# Side-chain changes in a minibinder against a Bacillaceae competence protein

Target, a competence protein from Bacillaceae: MSRILPHYEINERTMALLPSNNISYETIAMETDQTLYIEKTPFEIIKRGCLDNFCSFEGRRESIKYLTGFSRKVPIPISIYRNIFAFPTRALKDWKCGWIFYNHVESIVEDVSRYHQTLVIFKNGNQIKMDVTILELLKQLERTSLIKSLSSGALRS

Starting minibinder, 86 residues: GSIAEMLEKIADSIKEELGIVVKPEEFEPSEDGTLKVPLKDHTLIVNITKYTFKSVKFNVYLVPKGKEPNVPNGELVGKQKIELSQ

This is the structural model for those sequences.
């Protein structure tokens, strides 16, 4: 058993924050080179990551709604300069909601071992299984791509 | 690559390879993760099997009307790959 950390700081190596039903930890944090087990929930980690990067989660969500009209499962620019963008896989209040970090994603594949299962394949070759449809993940990828594009283009109005 | 571009290229591939004419706006997303188009005597089902930012692989099924329109009831009629714009 790897050590369990009381909290986690989102960084450039963060690929995914996955909910866990283990009694000892709430989050599996997948980084490019390691897997960490965290006492805080995925959403708590996201909210702290937002604050560490100088704006609350709610402030970011409000801004994205203004710019795009997105109001549910809103992808979040944690840090534009560090190129850290994350999107939720489900409704934020769903305990099964995980967070995927956009710039680490290489492909989405149907999991042939279980119909209705999907695999997210990261650029380093690691993968995660998701209990959401490929169409739902494609929607989140497109929405995150738009947010990222707006963040780079907004300086030229 | 937007989803709209993907759907347009999927429709074009289906026309070219299978001779079935569908418009990209006719694809109805389903809770089972597939795209469905009702036709005269069948439902056409597109099941996306792999997405990259550069390409999409998908399977096409036809389900006779009278059966529930899902992949298990369908006859596989195409396995396709399309390229996406960057």
């Amino acid at each position: 058993m790897s050590r369990i950390l009381p909290h986690y700081e989102i960084n450039e190596r963060t690929m995914a924050l996955l909910p866990s039903n283990n009694i000892s930890y709430e989050t599996i944090a997948m980084e490019t080179d390691q897997t960490l087990y965290i006492e805080k929930t995925p959403f708590e980690i996201i909210k702290r990551g937002c604050l560490d990067n100088f704006c609350s989660f709610e402030g970011r969500r409000e801004s994205i709604k203004y710019l795009t009209g997105f109001s549910r499962k809103v992808p979040i620019p944690i840090s534009i300069y560090r190129n850290i963008f994350a999107f939720p896989t489900r409704a934020l209040k769903d305990w099964k909601c995980g967070w995927i970090f956009y710039n680490h994603v290489e492909s989405i594949v149907e999991d042939v071992s279980r119909y209705h299962q999907t695999l997210v394949i990261f650029k380093n070759g690691n993968q995660i299984k998701m209990d959401v449809t490929i169409l739902e993940l494609l929607k989140q990828l497109e929405r995150t791509s738009l947010i990222k594009s707006l963040s780079s283009g907004a300086l030229r109005s | 690559g937007s989803i709209a571009e993907m759907l347009e290229k999927i429709a074009d591939s289906i026309k070219e390879e299978l001779g079935i004419v569908v418009k990209p706006e006719e694809f109805e997303p389903s809770e089972d993760g597939t795209l469905k188009v009702p036709l005269k005597d069948h439902t056409l089902i597109v099941n996306i099997t792999k997405y990259t930012f550069k390409s999409v692989k998908f399977n096409v099924y036809l389900v006779p009307k009278g059966k529930e329109p899902n992949v298990p009831n369908g006859e596989l009629v195409g396995k396709q790959k399309i390229e996406l714009s960057q």

The binder's third strand pairs with a target strand through backbone hydrogen bonds at target I108 and E110. Alongside, binder side chains meet a helical target surface formed by I134, L135, L138, L141 and E142. All structures and binding effects described here come from computation, not measurement.

## The pairing strand and the region around G33

The first round makes the change I48→T in the binder's third strand, where isoleucine rests against target I134. Introducing it lowers predicted affinity. Threonine still reaches I134, but its smaller, partly polar side chain probably suits this hydrophobic neighbor less well.

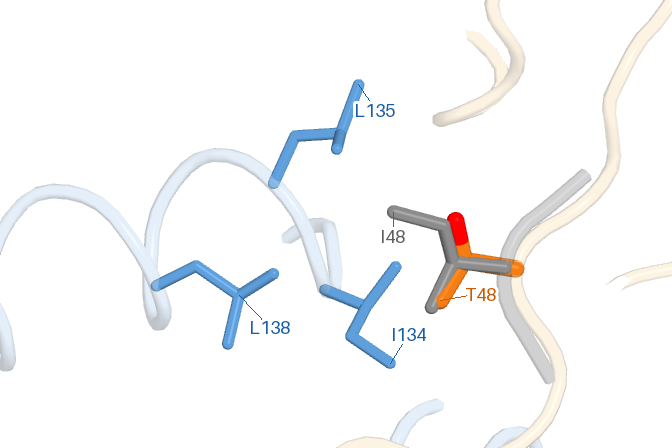
I48→T near target I134, L135 and L138, with the old side chain gray, the new one orange and target residues blue. Dashes in these pictures mark polar contacts in a single prediction; the text counts only contacts that most of the models share.

Binder T52, on the same strand, only grazes target E106 and S107. With T52→V in place, the binder is predicted to fall far behind the current lead, still the starting design. No reliable bound arrangement emerges. Valine has a similar shape, so the lost hydroxyl may matter, but the contacts do not explain the effect.

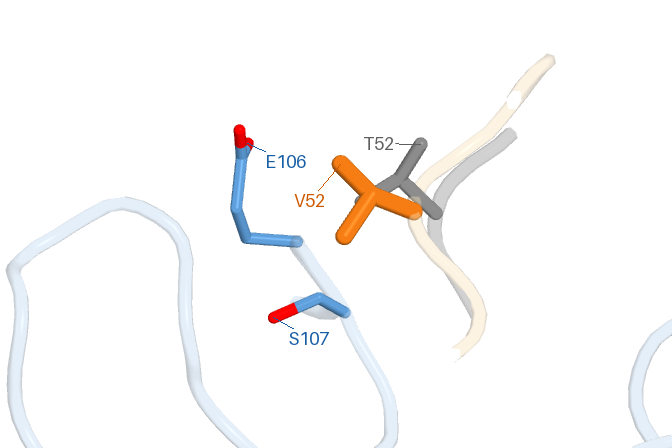
T52→V near target E106 and S107.

The change I48→Q again replaces the isoleucine beside target I134. The computed verdict is strongly destabilizing for binding. Glutamine keeps the contact, but its flexible, polar side chain is probably a poor partner for nonpolar surface.

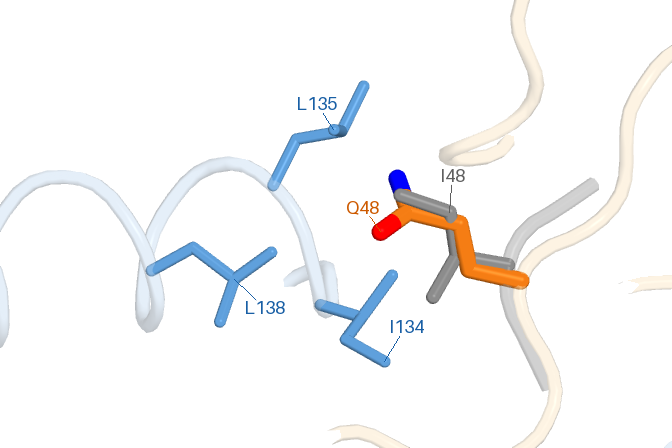
I48→Q near target I134, L135 and L138.

Binder loop residue D32 lies against target H116 and shares a hydrogen bond with it involving the backbone. Introducing D32→E leaves predicted affinity about the same, and the change is not kept. Glutamate retains the contact without the bond, while binder I3 gains contact with target L138. The bond appears dispensable.

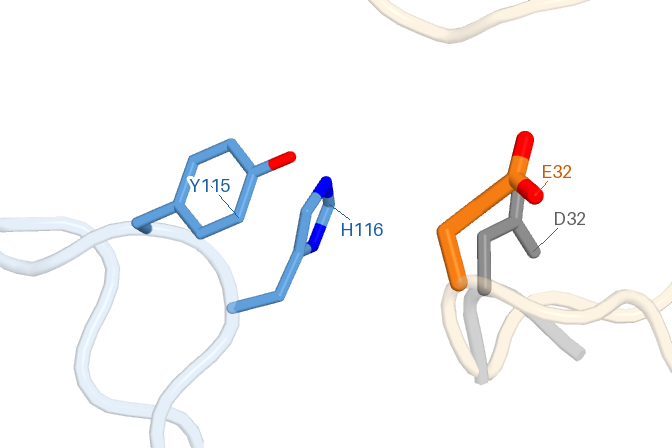
D32→E near target Y115 and H116.

Binder G33, in the second strand, lightly brushes target T133, I134 and L135. With G33→L in place, the binder is predicted to underperform the current lead by a wide margin. Its placement on the target becomes uncertain. There may be no room for a side chain, or the backbone may need glycine's conformational freedom.

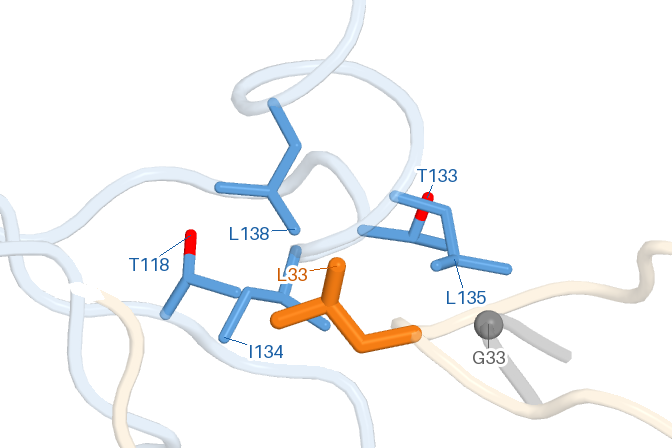
G33→L, laid onto the earlier design's pose, near target T133, I134 and L135.

The next round substitutes the same lightly touching glycine, G33→D. The modelled effect is strongly destabilizing for binding. Aspartate meets target T133 and I134 and hydrogen-bonds to the backbone of I134 and L135. Since polar and nonpolar replacements both fare badly, the position probably needs glycine's size or flexibility more than added contacts.

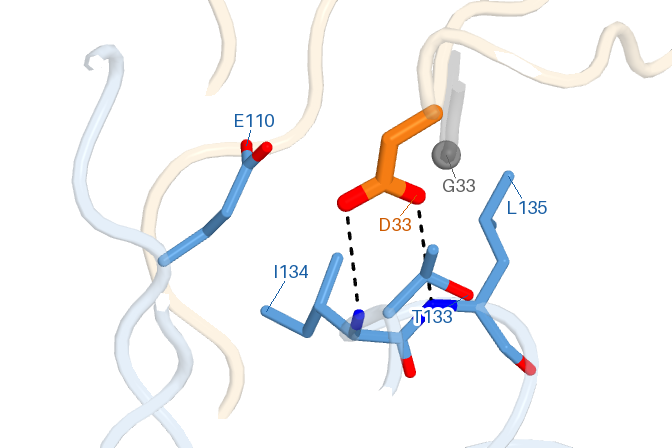
G33→D near target T133, I134 and L135.

## The target's helical face

The change I48→Y puts an aromatic ring where isoleucine meets target I134. Introducing it sharply lowers predicted affinity. Tyrosine extends to target L135 and L138, but binder M6 loses its contact with L138, suggesting that the ring crowds the interface.

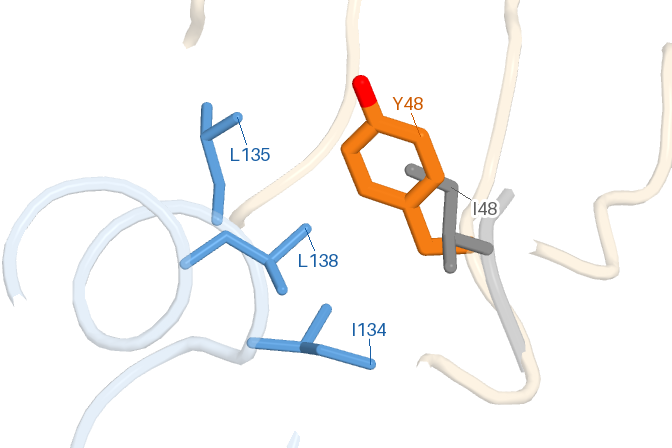
I48→Y near target I134, L135 and L138.

Binder G1, at the N-terminus, makes no sustained contact with the target. With G1→F in place, the binder is predicted to outperform the current lead, and the change is carried forward. The ring lies against target L138 and E142, although binder F53 loses contact with target L141. Covering more of the helix with a nonpolar group probably accounts for the gain.

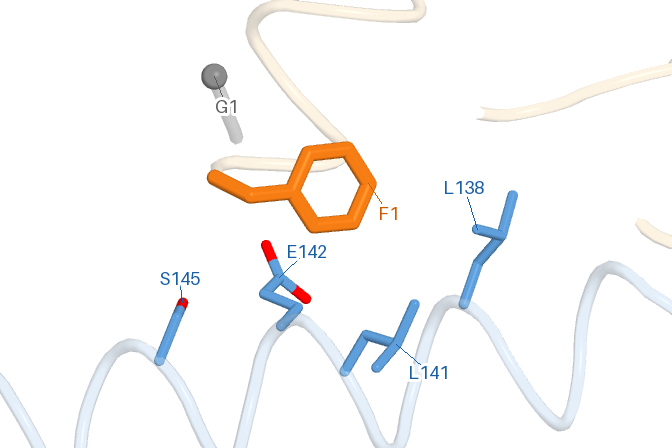
G1→F near target L138, L141, E142 and S145.

The change I3→V shortens a residue in the binder's first helix that now touches target L138, K139 and E142. The computed verdict is destabilizing for binding. Valine keeps the contact and backbone hydrogen bond with E142 but misses L138 and K139, so isoleucine's extra reach appears useful.

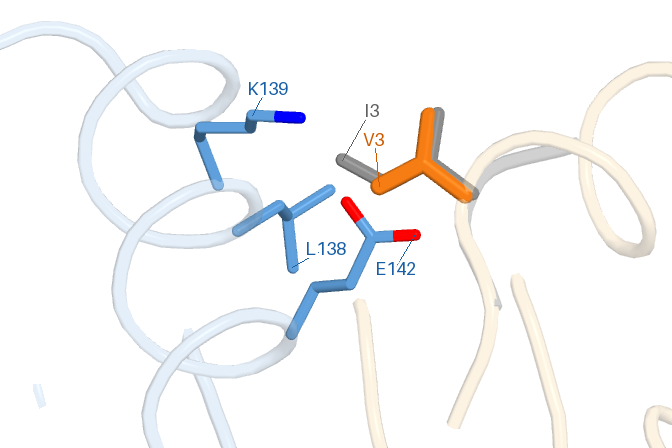
I3→V near target L138, K139 and E142.

The change I48→W places a still larger ring at the position facing target I134. Introducing it greatly reduces predicted affinity. Tryptophan touches target I134, L135 and L138, while binder F1 loses L138 and binder L35 loses L135. Taken together, the substitutions here suggest a space suited to a compact, fully nonpolar side chain.

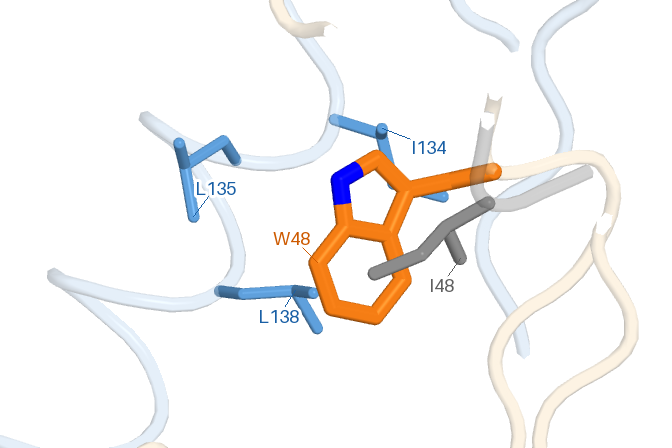
I48→W near target I134, L135 and L138.

Binder F1 covers target L138 and E142. With F1→D in place, the binder is predicted to underperform the current lead. Aspartate gives up that packing and brings a negative charge close to E142. A backbone hydrogen bond to E142 and renewed contact between binder F53 and target L141 apparently do not compensate.

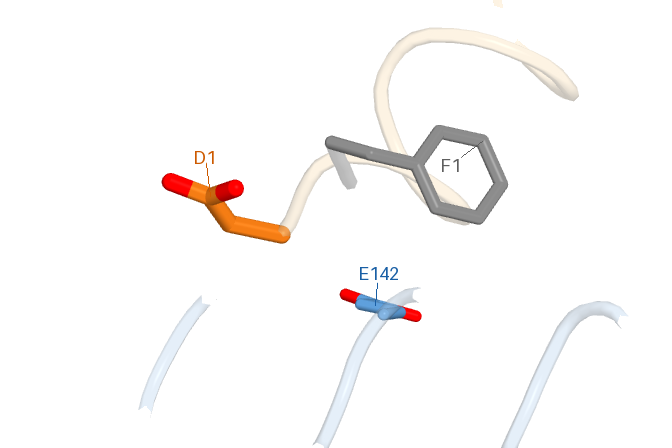
F1→D near target E142, with the old binder laid onto the new pose.

The change Y51→F removes a hydroxyl from a binder residue that pairs with the backbone of target I108 and rests against L138 and L141. The modelled effect is stabilizing for binding, and F51 joins F1 in the current lead. Those interactions persist, while binder F53 regains target L141 and loses V105. A ring without a polar tip probably sits more comfortably against the leucines.

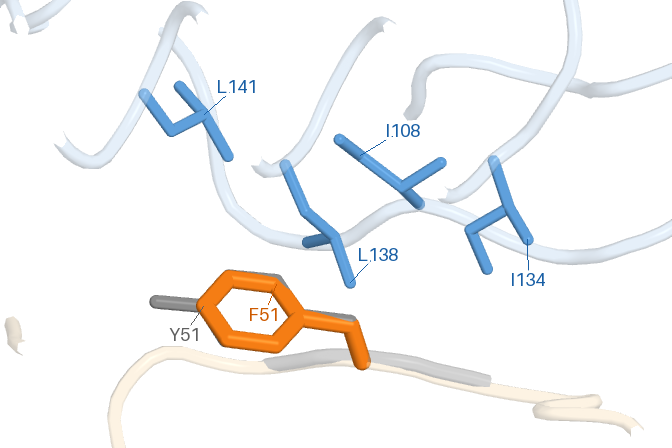
Y51→F near target I108, I134, L138 and L141.

Binder M6, in the first helix, leans against target L138. Introducing M6→F lowers predicted affinity. Phenylalanine keeps that contact and binder T52 settles against target S107, but binder F1 loses L138 and binder N47 loses its hydrogen bond to target E110. The rigid ring may displace neighbors that flexible methionine accommodates.

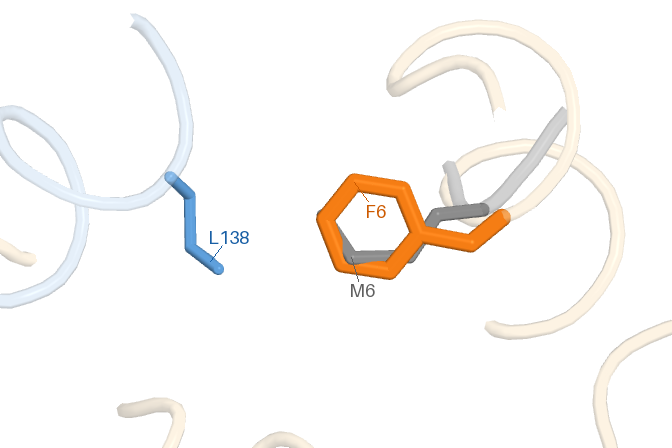
M6→F near target L138.

## The periphery and the N-terminus

Binder V77, in the fifth strand, has no lasting contact with the target. With V77→I in place, the binder is predicted to roughly match the current lead, which stays unchanged. Isoleucine also remains off the interface, which likely explains the lack of effect.

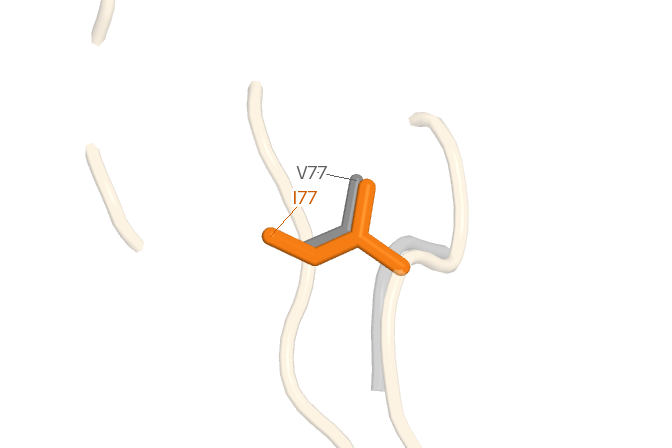
V77→I, with no target residue close enough to be drawn.

The change E68→P alters a binder loop residue that likewise lies clear of the target. The computed verdict is roughly neutral for binding, and it is not adopted. Proline adds no contact, and the loop seems to tolerate its rigidity.

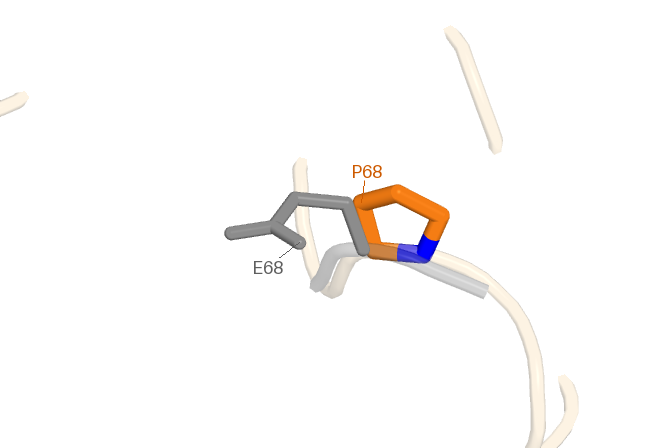
E68→P, with no target residue close enough to be drawn.

In the current lead, binder F1 touches target L138, L141 and E142. Introducing F1→A sharply lowers predicted affinity. Alanine makes no sustained contact. As with glycine and aspartate, the likely shortcoming is the absence of a large nonpolar surface to cover the helix.

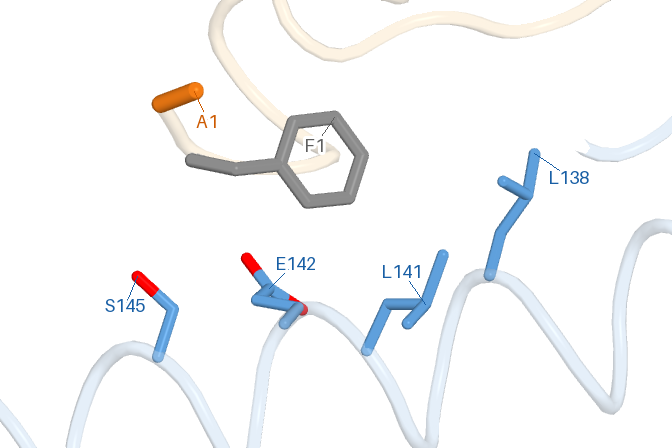
F1→A near target L138, L141, E142 and S145.

## The interface as a whole

The best design carries G1→F and Y51→F. It is predicted to bind far better than the starting design, with a confidently modelled interface.

Final sequence: FSIAEMLEKIADSIKEELGIVVKPEEFEPSEDGTLKVPLKDHTLIVNITKFTFKSVKFNVYLVPKGKEPNVPNGELVGKQKIELSQ

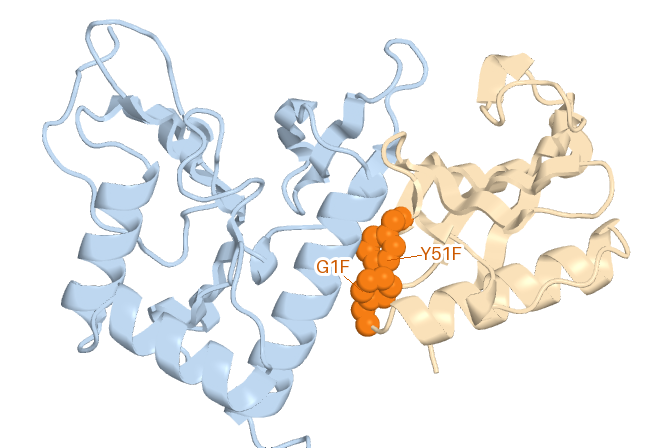
The whole final complex, with the target pale blue, the binder pale orange and side chains that differ from the start shown as orange spheres.

The predictions favor nonpolar coverage of the target's helical face, built around strand pairing. Binder T49 and F51 pair with the backbone of target E110 and I108, supported by N47 at E110, K50 at V109, L35 at L135 and F53 at Y102 and L141. Of these, only position 51 is varied here.

Near target L138 and L141, the predictions favor phenylalanine at binder positions 1 and 51, with I3 for reach and M6 for flexibility. Target I134 is best met by a compact hydrophobic residue at binder position 48, and binder G33 and T52 are best retained. Conservative changes at binder positions 32 and 77, or proline at 68, make little predicted difference. The choices to avoid are polar groups against the hydrophobic surface, aromatic rings at binder positions 6 and 48, a side chain at 33, and a small or acidic residue at position 1 beside target E142.